# Shaping a minibinder against excinuclease ABC subunit C

The target, from Cyanophyceae excinuclease ABC subunit C: MSESIEREAEVILHTLASTSFQDCIALSKEFRELPMTAGIYAVKHRTLGILYIGKTRTLRDRFRGGHKALLWAFIEELKATDIRIAFYPLDFVQWRQLSLELERLIIQAVNPPYNVKIPARD

The starting binder, 67 residues long: SEVEDLESEVRELEDDIRDLEYVLKNRDWPGAKREELEDWLRRVKRLLRRVREELRRAIEEARREAQ

The binder lays two helices across a site with two characters. The target's L70, L71, W72, F74 and I75 form a hydrophobic patch, while its R57, D61, R62 and K68 offer charges. Between these regions, G65 and G66 leave the target's backbone exposed.

Every structure and outcome here comes from prediction, with no binding measured. Each variant is compared with the reference, the best design so far. Mutations always refer to the binder.

## 1. E9D and E12P

Do E9D and E12P make a stronger binder, a weaker one, or no difference? A weaker one, by prediction.

In the first helix, E9 pairs with the target's R57, and E12 with its R62 and Y52. The variant has no reliable pose. Aspartate's shorter reach and proline's disruption of helices are both plausible causes.

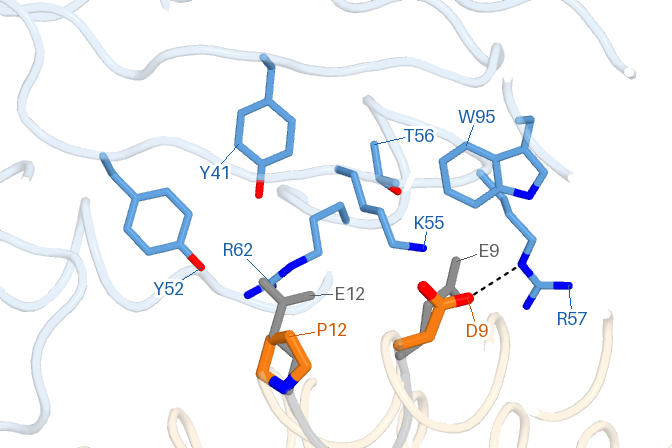
E12P and E9D near target Y52, R57 and R62, with old side chains gray, new ones orange and target residues blue. Only one of the repeated predictions is pictured each time, with dashes for its possible hydrogen bonds; a bond that most other predictions lack is treated as absent in the text.

## 2. L13F and K33G

Would you expect L13F and K33G to help engagement? No, they should hinder it greatly.

L13 only grazes the target's R62, while K33 rests on its F74. Again, no dependable pose emerges. Glycine may loosen the second helix, or phenylalanine may crowd the first.

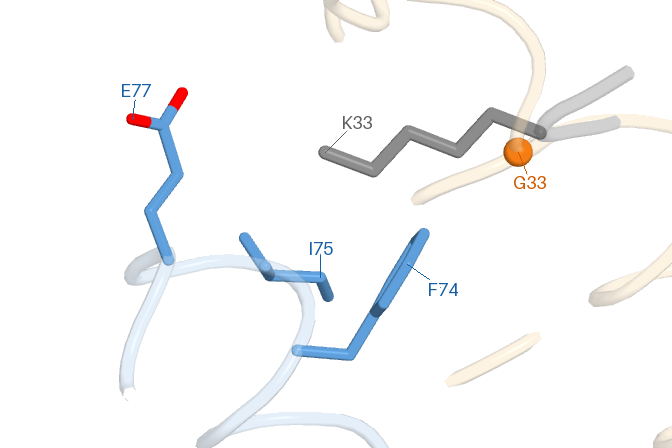
K33G beside target F74, I75 and E77.

## 3. L47Y

Is L47Y good or bad for binding? Good, in the model.

Leucine, in the second helix, lies against the target's R62 and G65. Tyrosine keeps both and reaches D61, although the binder's E12 loses its salt bridge. A broad ring with a polar tip probably suits this flat, charged surface. This variant becomes the reference.

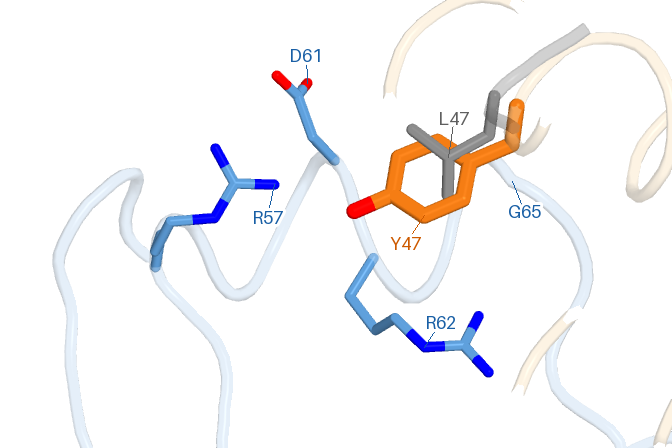
L47Y beside target D61, R62 and G65.

## 4. W40F, V44Q and R50K

Are W40F, V44Q and R50K favourable or unfavourable? Strongly favourable, as computed.

All sit in the second helix. F40 keeps tryptophan's contacts with target G66, L70 and L71, trading H67 for F74. Q44 adds a hydrogen bond to the target's G66 backbone, and K50 preserves the salt bridge to its D61. Better ring fit and a satisfied backbone group may both help, but credit cannot be divided. All three carry forward.

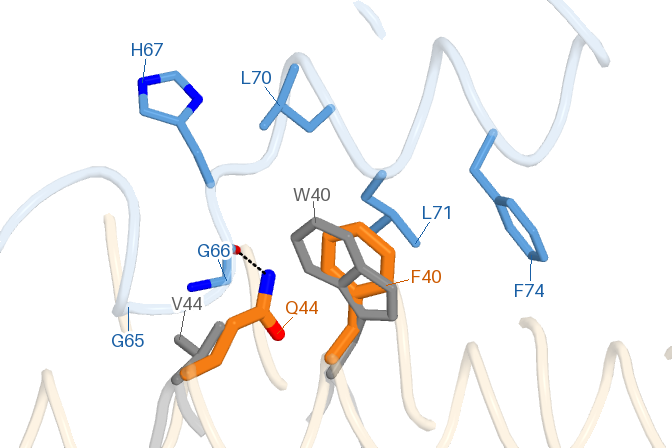
W40F and V44Q near target G66, L70, L71 and F74.

## 5. D19N and E36I

With D19N and E36I, would the binder hold on more firmly? Yes, the prediction says so.

In the first helix, D19 rests on the target's P119, whereas N19 packs against its I118 and hydrogen-bonds to that backbone. Unlike aspartate, asparagine can donate such a bond. In the second helix, I36 replaces a charge against target F74 with a hydrophobic surface. The pair joins the reference.

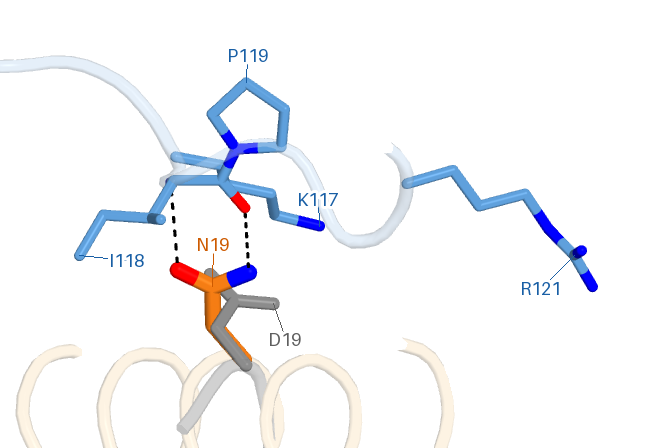
D19N beside target I118, P119 and R121.

## 6. D5M, V23I and F40Q

Would a variant with D5M, V23I and F40Q beat the reference? Probably not; it should fall short.

M5 trades a salt bridge with target K55 for packing on K55 and L100. I23 gains contact with target W72 and P119. Q40 gives up the ring's hold on target L70 and L71, a loss that may outweigh the new packing.

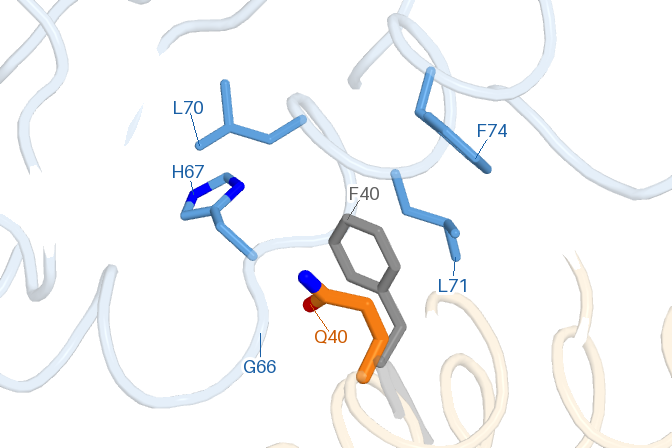
F40Q near target G66, H67, L70 and L71.

## 7. L20Y and Q44L

Stronger, weaker or unchanged with L20Y and Q44L? Much weaker, by prediction.

Y20, in the first helix, keeps leucine's contact with target L71, adds I118 and hydrogen-bonds to the K68 backbone. L44 bonds to target G65 through its own backbone but loses glutamine's bond to G66. The binder's R43 also loses a salt bridge to target E30. These polar losses may matter, or tyrosine may fit poorly.

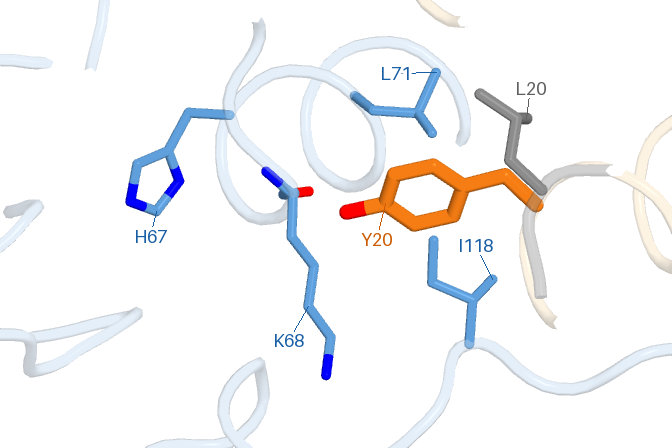
L20Y near target K68, L71 and I118.

## 8. Y47E

Should Y47E help the binder engage? No, it is expected to hinder it badly.

Tyrosine covers target D61, R62 and G65. Glutamate makes no lasting contact, and the binder shifts. Losing the ring probably removes an anchor, and D61 may repel the new charge.

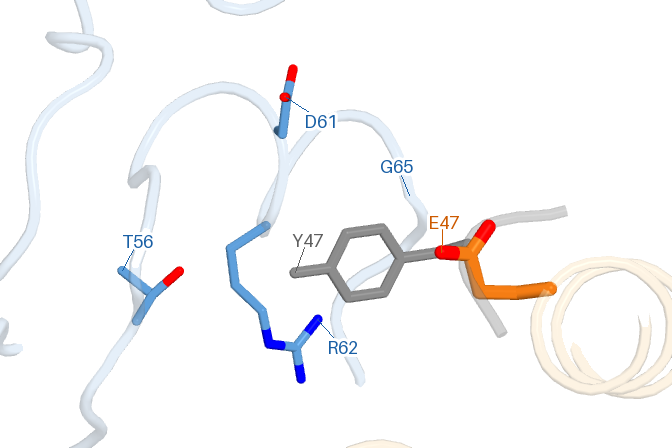
Y47E near target D61, R62 and G65.

## 9. R46A

Good or bad for binding: R46A? Neither, in the model.

Neither side chain at this second-helix position keeps contact with the target, and alanine suits helices. The reference stays.

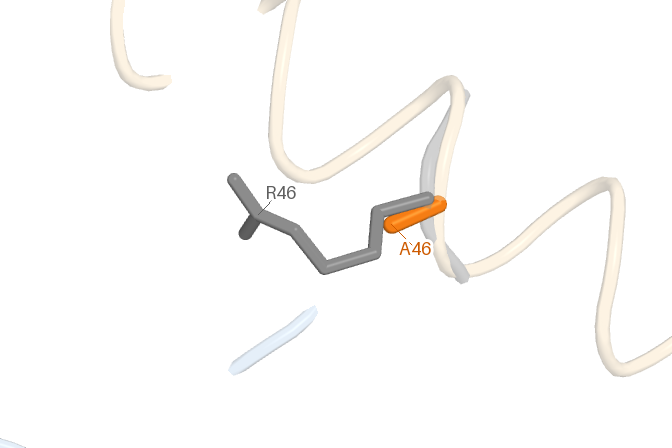
R46A, with no target residue close enough to draw.

## 10. P30S

Is P30S favourable or unfavourable? Neither; the prediction looks neutral.

This position lies in the binder's connecting loop, where neither residue holds the target. Proline's rigidity seems dispensable, and the reference stays.

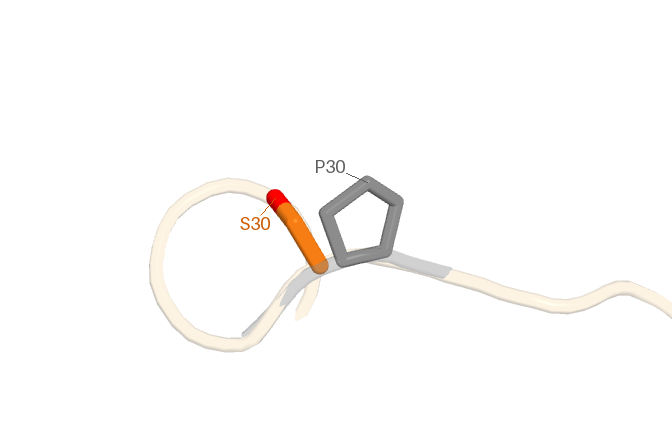
P30S, with no target residue close enough to draw.

## 11. D5Y and L20W

Would D5Y and L20W tighten the grip? No, they are predicted to loosen it.

Y5 exchanges the salt bridge to target K55 for packing on K55, R57 and W95. W20 spreads from target L71 onto W72, I75 and P119. Meanwhile, the binder's L37 loses target F74, and its F40 loses target L70. The added bulk may displace neighbours that already fit.

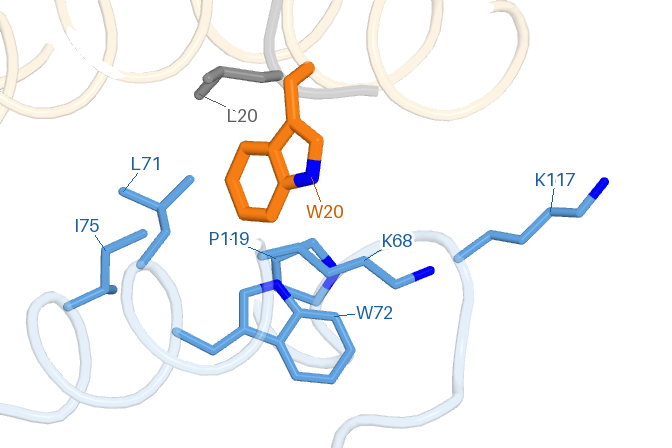
L20W near target L71, W72, I75 and P119.

## 12. L37M and Y47E

If built, would the L37M and Y47E variant beat the reference? Probably not; it should fall far short.

M37, in the second helix, keeps target I75 but loses F74. E47 again loses tyrosine's contacts, and the pose moves. Since Y47E alone does comparable harm, we learn little about methionine.

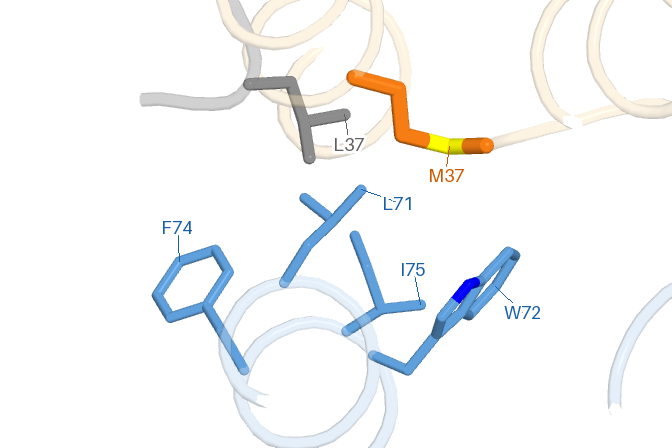
L37M near target F74 and I75.

## 13. N19D and K50R

Where do N19D and K50R belong: stronger, weaker or unchanged? Weaker, as computed.

Both restore starting residues. R50 keeps the salt bridge to target D61, but D19 loses the hydrogen bond and packing at target I118. Position 19 is thus the likelier cause, though it is not tested alone.

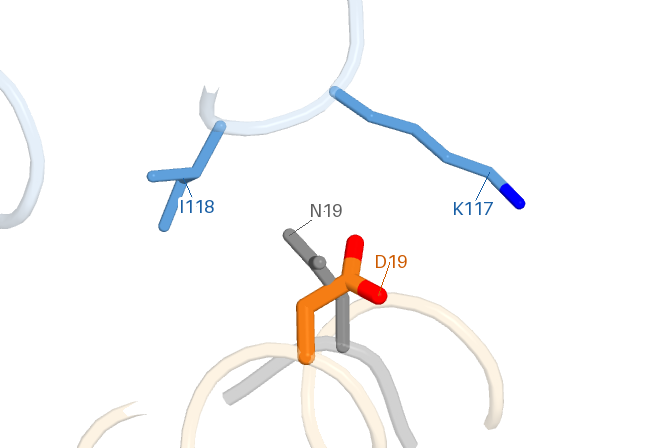
N19D near target K117 and I118.

## 14. D15S and V23I

Would you expect D15S and V23I to aid engagement? Yes, they should help.

Position 15, in the first helix, has no steady target contact either way. Further along, valine only brushes target I118 and P119, while isoleucine packs on W72 and P119. The binder's Y22 moves from target A120 onto P119 and R121. Isoleucine plausibly fills a gap, which would point to D5M or F40Q as the trouble in variant 6. Both mutations carry forward.

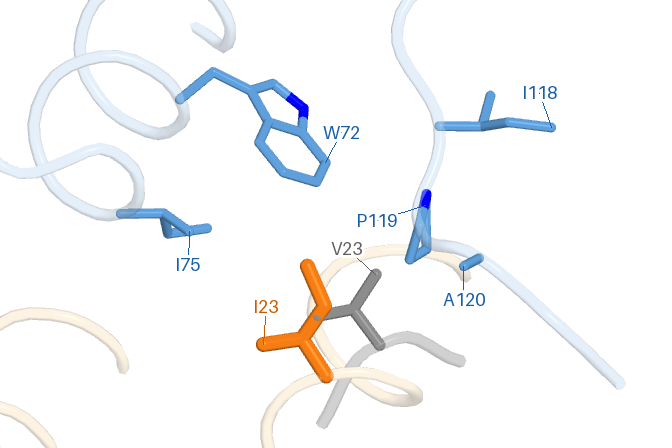
V23I near target W72, I118 and P119.

## 15. E12M and R43M

Are E12M and R43M good or bad for binding? Very bad, by prediction.

Position 12 is marginal to this interface with either residue. R43, in the second helix, forms a salt bridge with target E30 and a hydrogen bond to the R64 backbone. Methionine keeps only the packing on target G65, so the missing polar links are the likelier explanation.

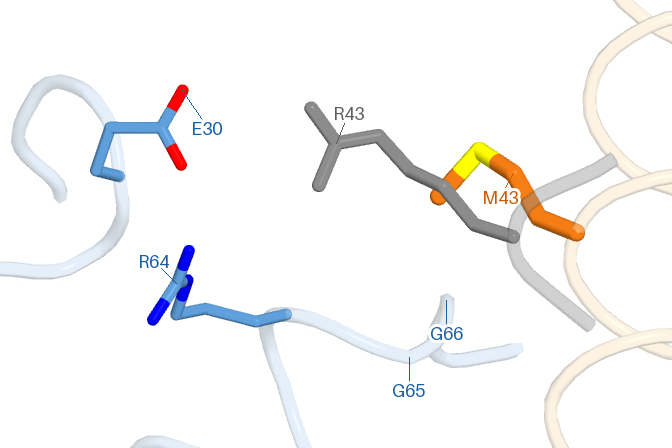
R43M near target E30, R64 and G65.

## 16. L20V and I36N

Favourable or unfavourable: L20V and I36N? Strongly unfavourable, in the model.

V20 still touches target L71, and N36 still touches F74, so those contacts alone do not explain the drop. Smaller or more polar side chains may cover the patch less well, and both residues are poorer helix formers.

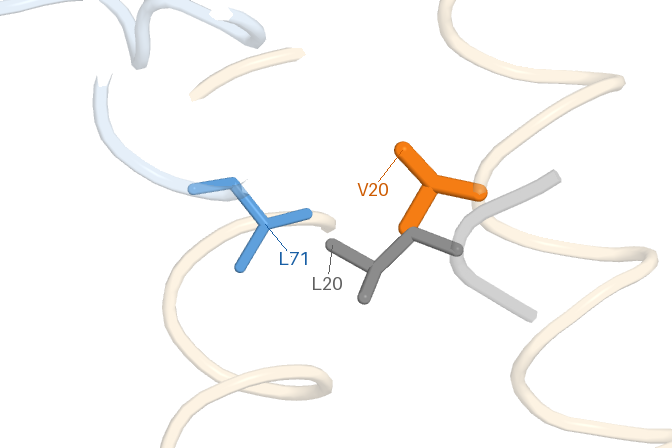
L20V beside target L71.

## 17. E2K and K33V

With E2K and K33V, would the binder hold more firmly? No, it is predicted to hold about as firmly.

At the binder's tip, E2 barely reaches target R57, and K2 makes no lasting contact. V33 loses lysine's salt bridge to target E77 but still packs on F74, which may be what matters here. The reference stays.

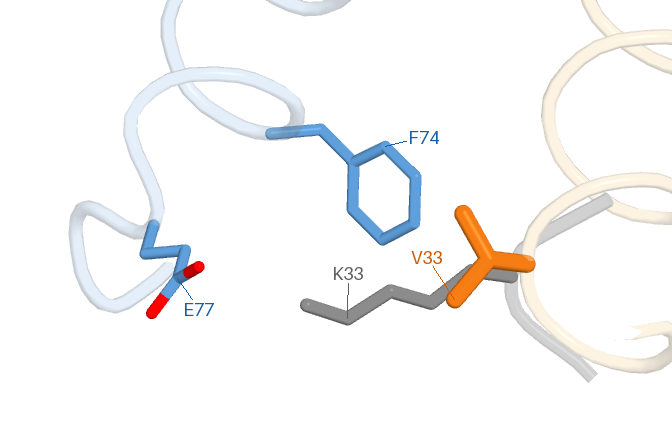
K33V beside target F74 and E77.

## What this target wants

The best design is variant 14: SEVEDLESEVRELESDIRNLEYILKNRDWPGAKREILEDFLRRQKRYLRKVREELRRAIEEARREAQ

It carries D15S, D19N, V23I, E36I, W40F, V44Q, L47Y and R50K. Its modelled interface is confident, and it is predicted to bind far better than the start.

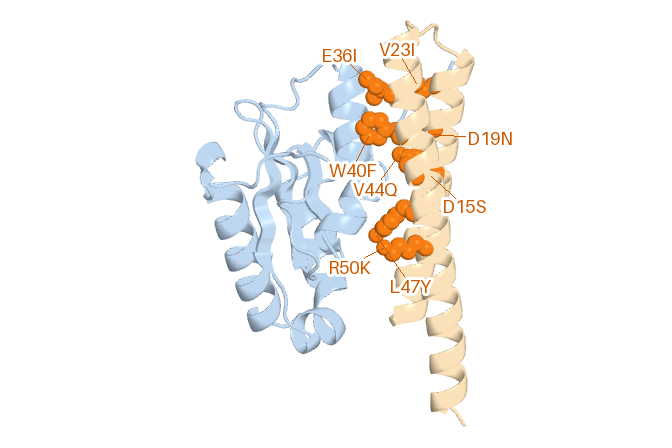
The final complex, with the target pale blue, the binder pale orange and side chains changed from the start as orange spheres.

The clearest preference in the predictions is for tyrosine at binder position 47, over target D61, R62 and G65. The other lessons rest on combined mutations.

On the target's hydrophobic patch, the predictions favour fitted nonpolar side chains: the binder's L20, I23, I36, L37 and F40. Around it, they favour polar partners: N19 by the target's I118–R121 loop, R43 for its E30 and R64 backbone, Q44 for its G66 backbone, and K50 for its D61. Binder positions 30 and 46 appear tolerant.

The predictions argue against glutamate at 47 and, less directly, against resizing L20, making 36 or 40 polar, removing polar groups at 5, 43 or 44, and putting proline or glycine into the helices. Extra contacts alone do not ensure a better predicted binder.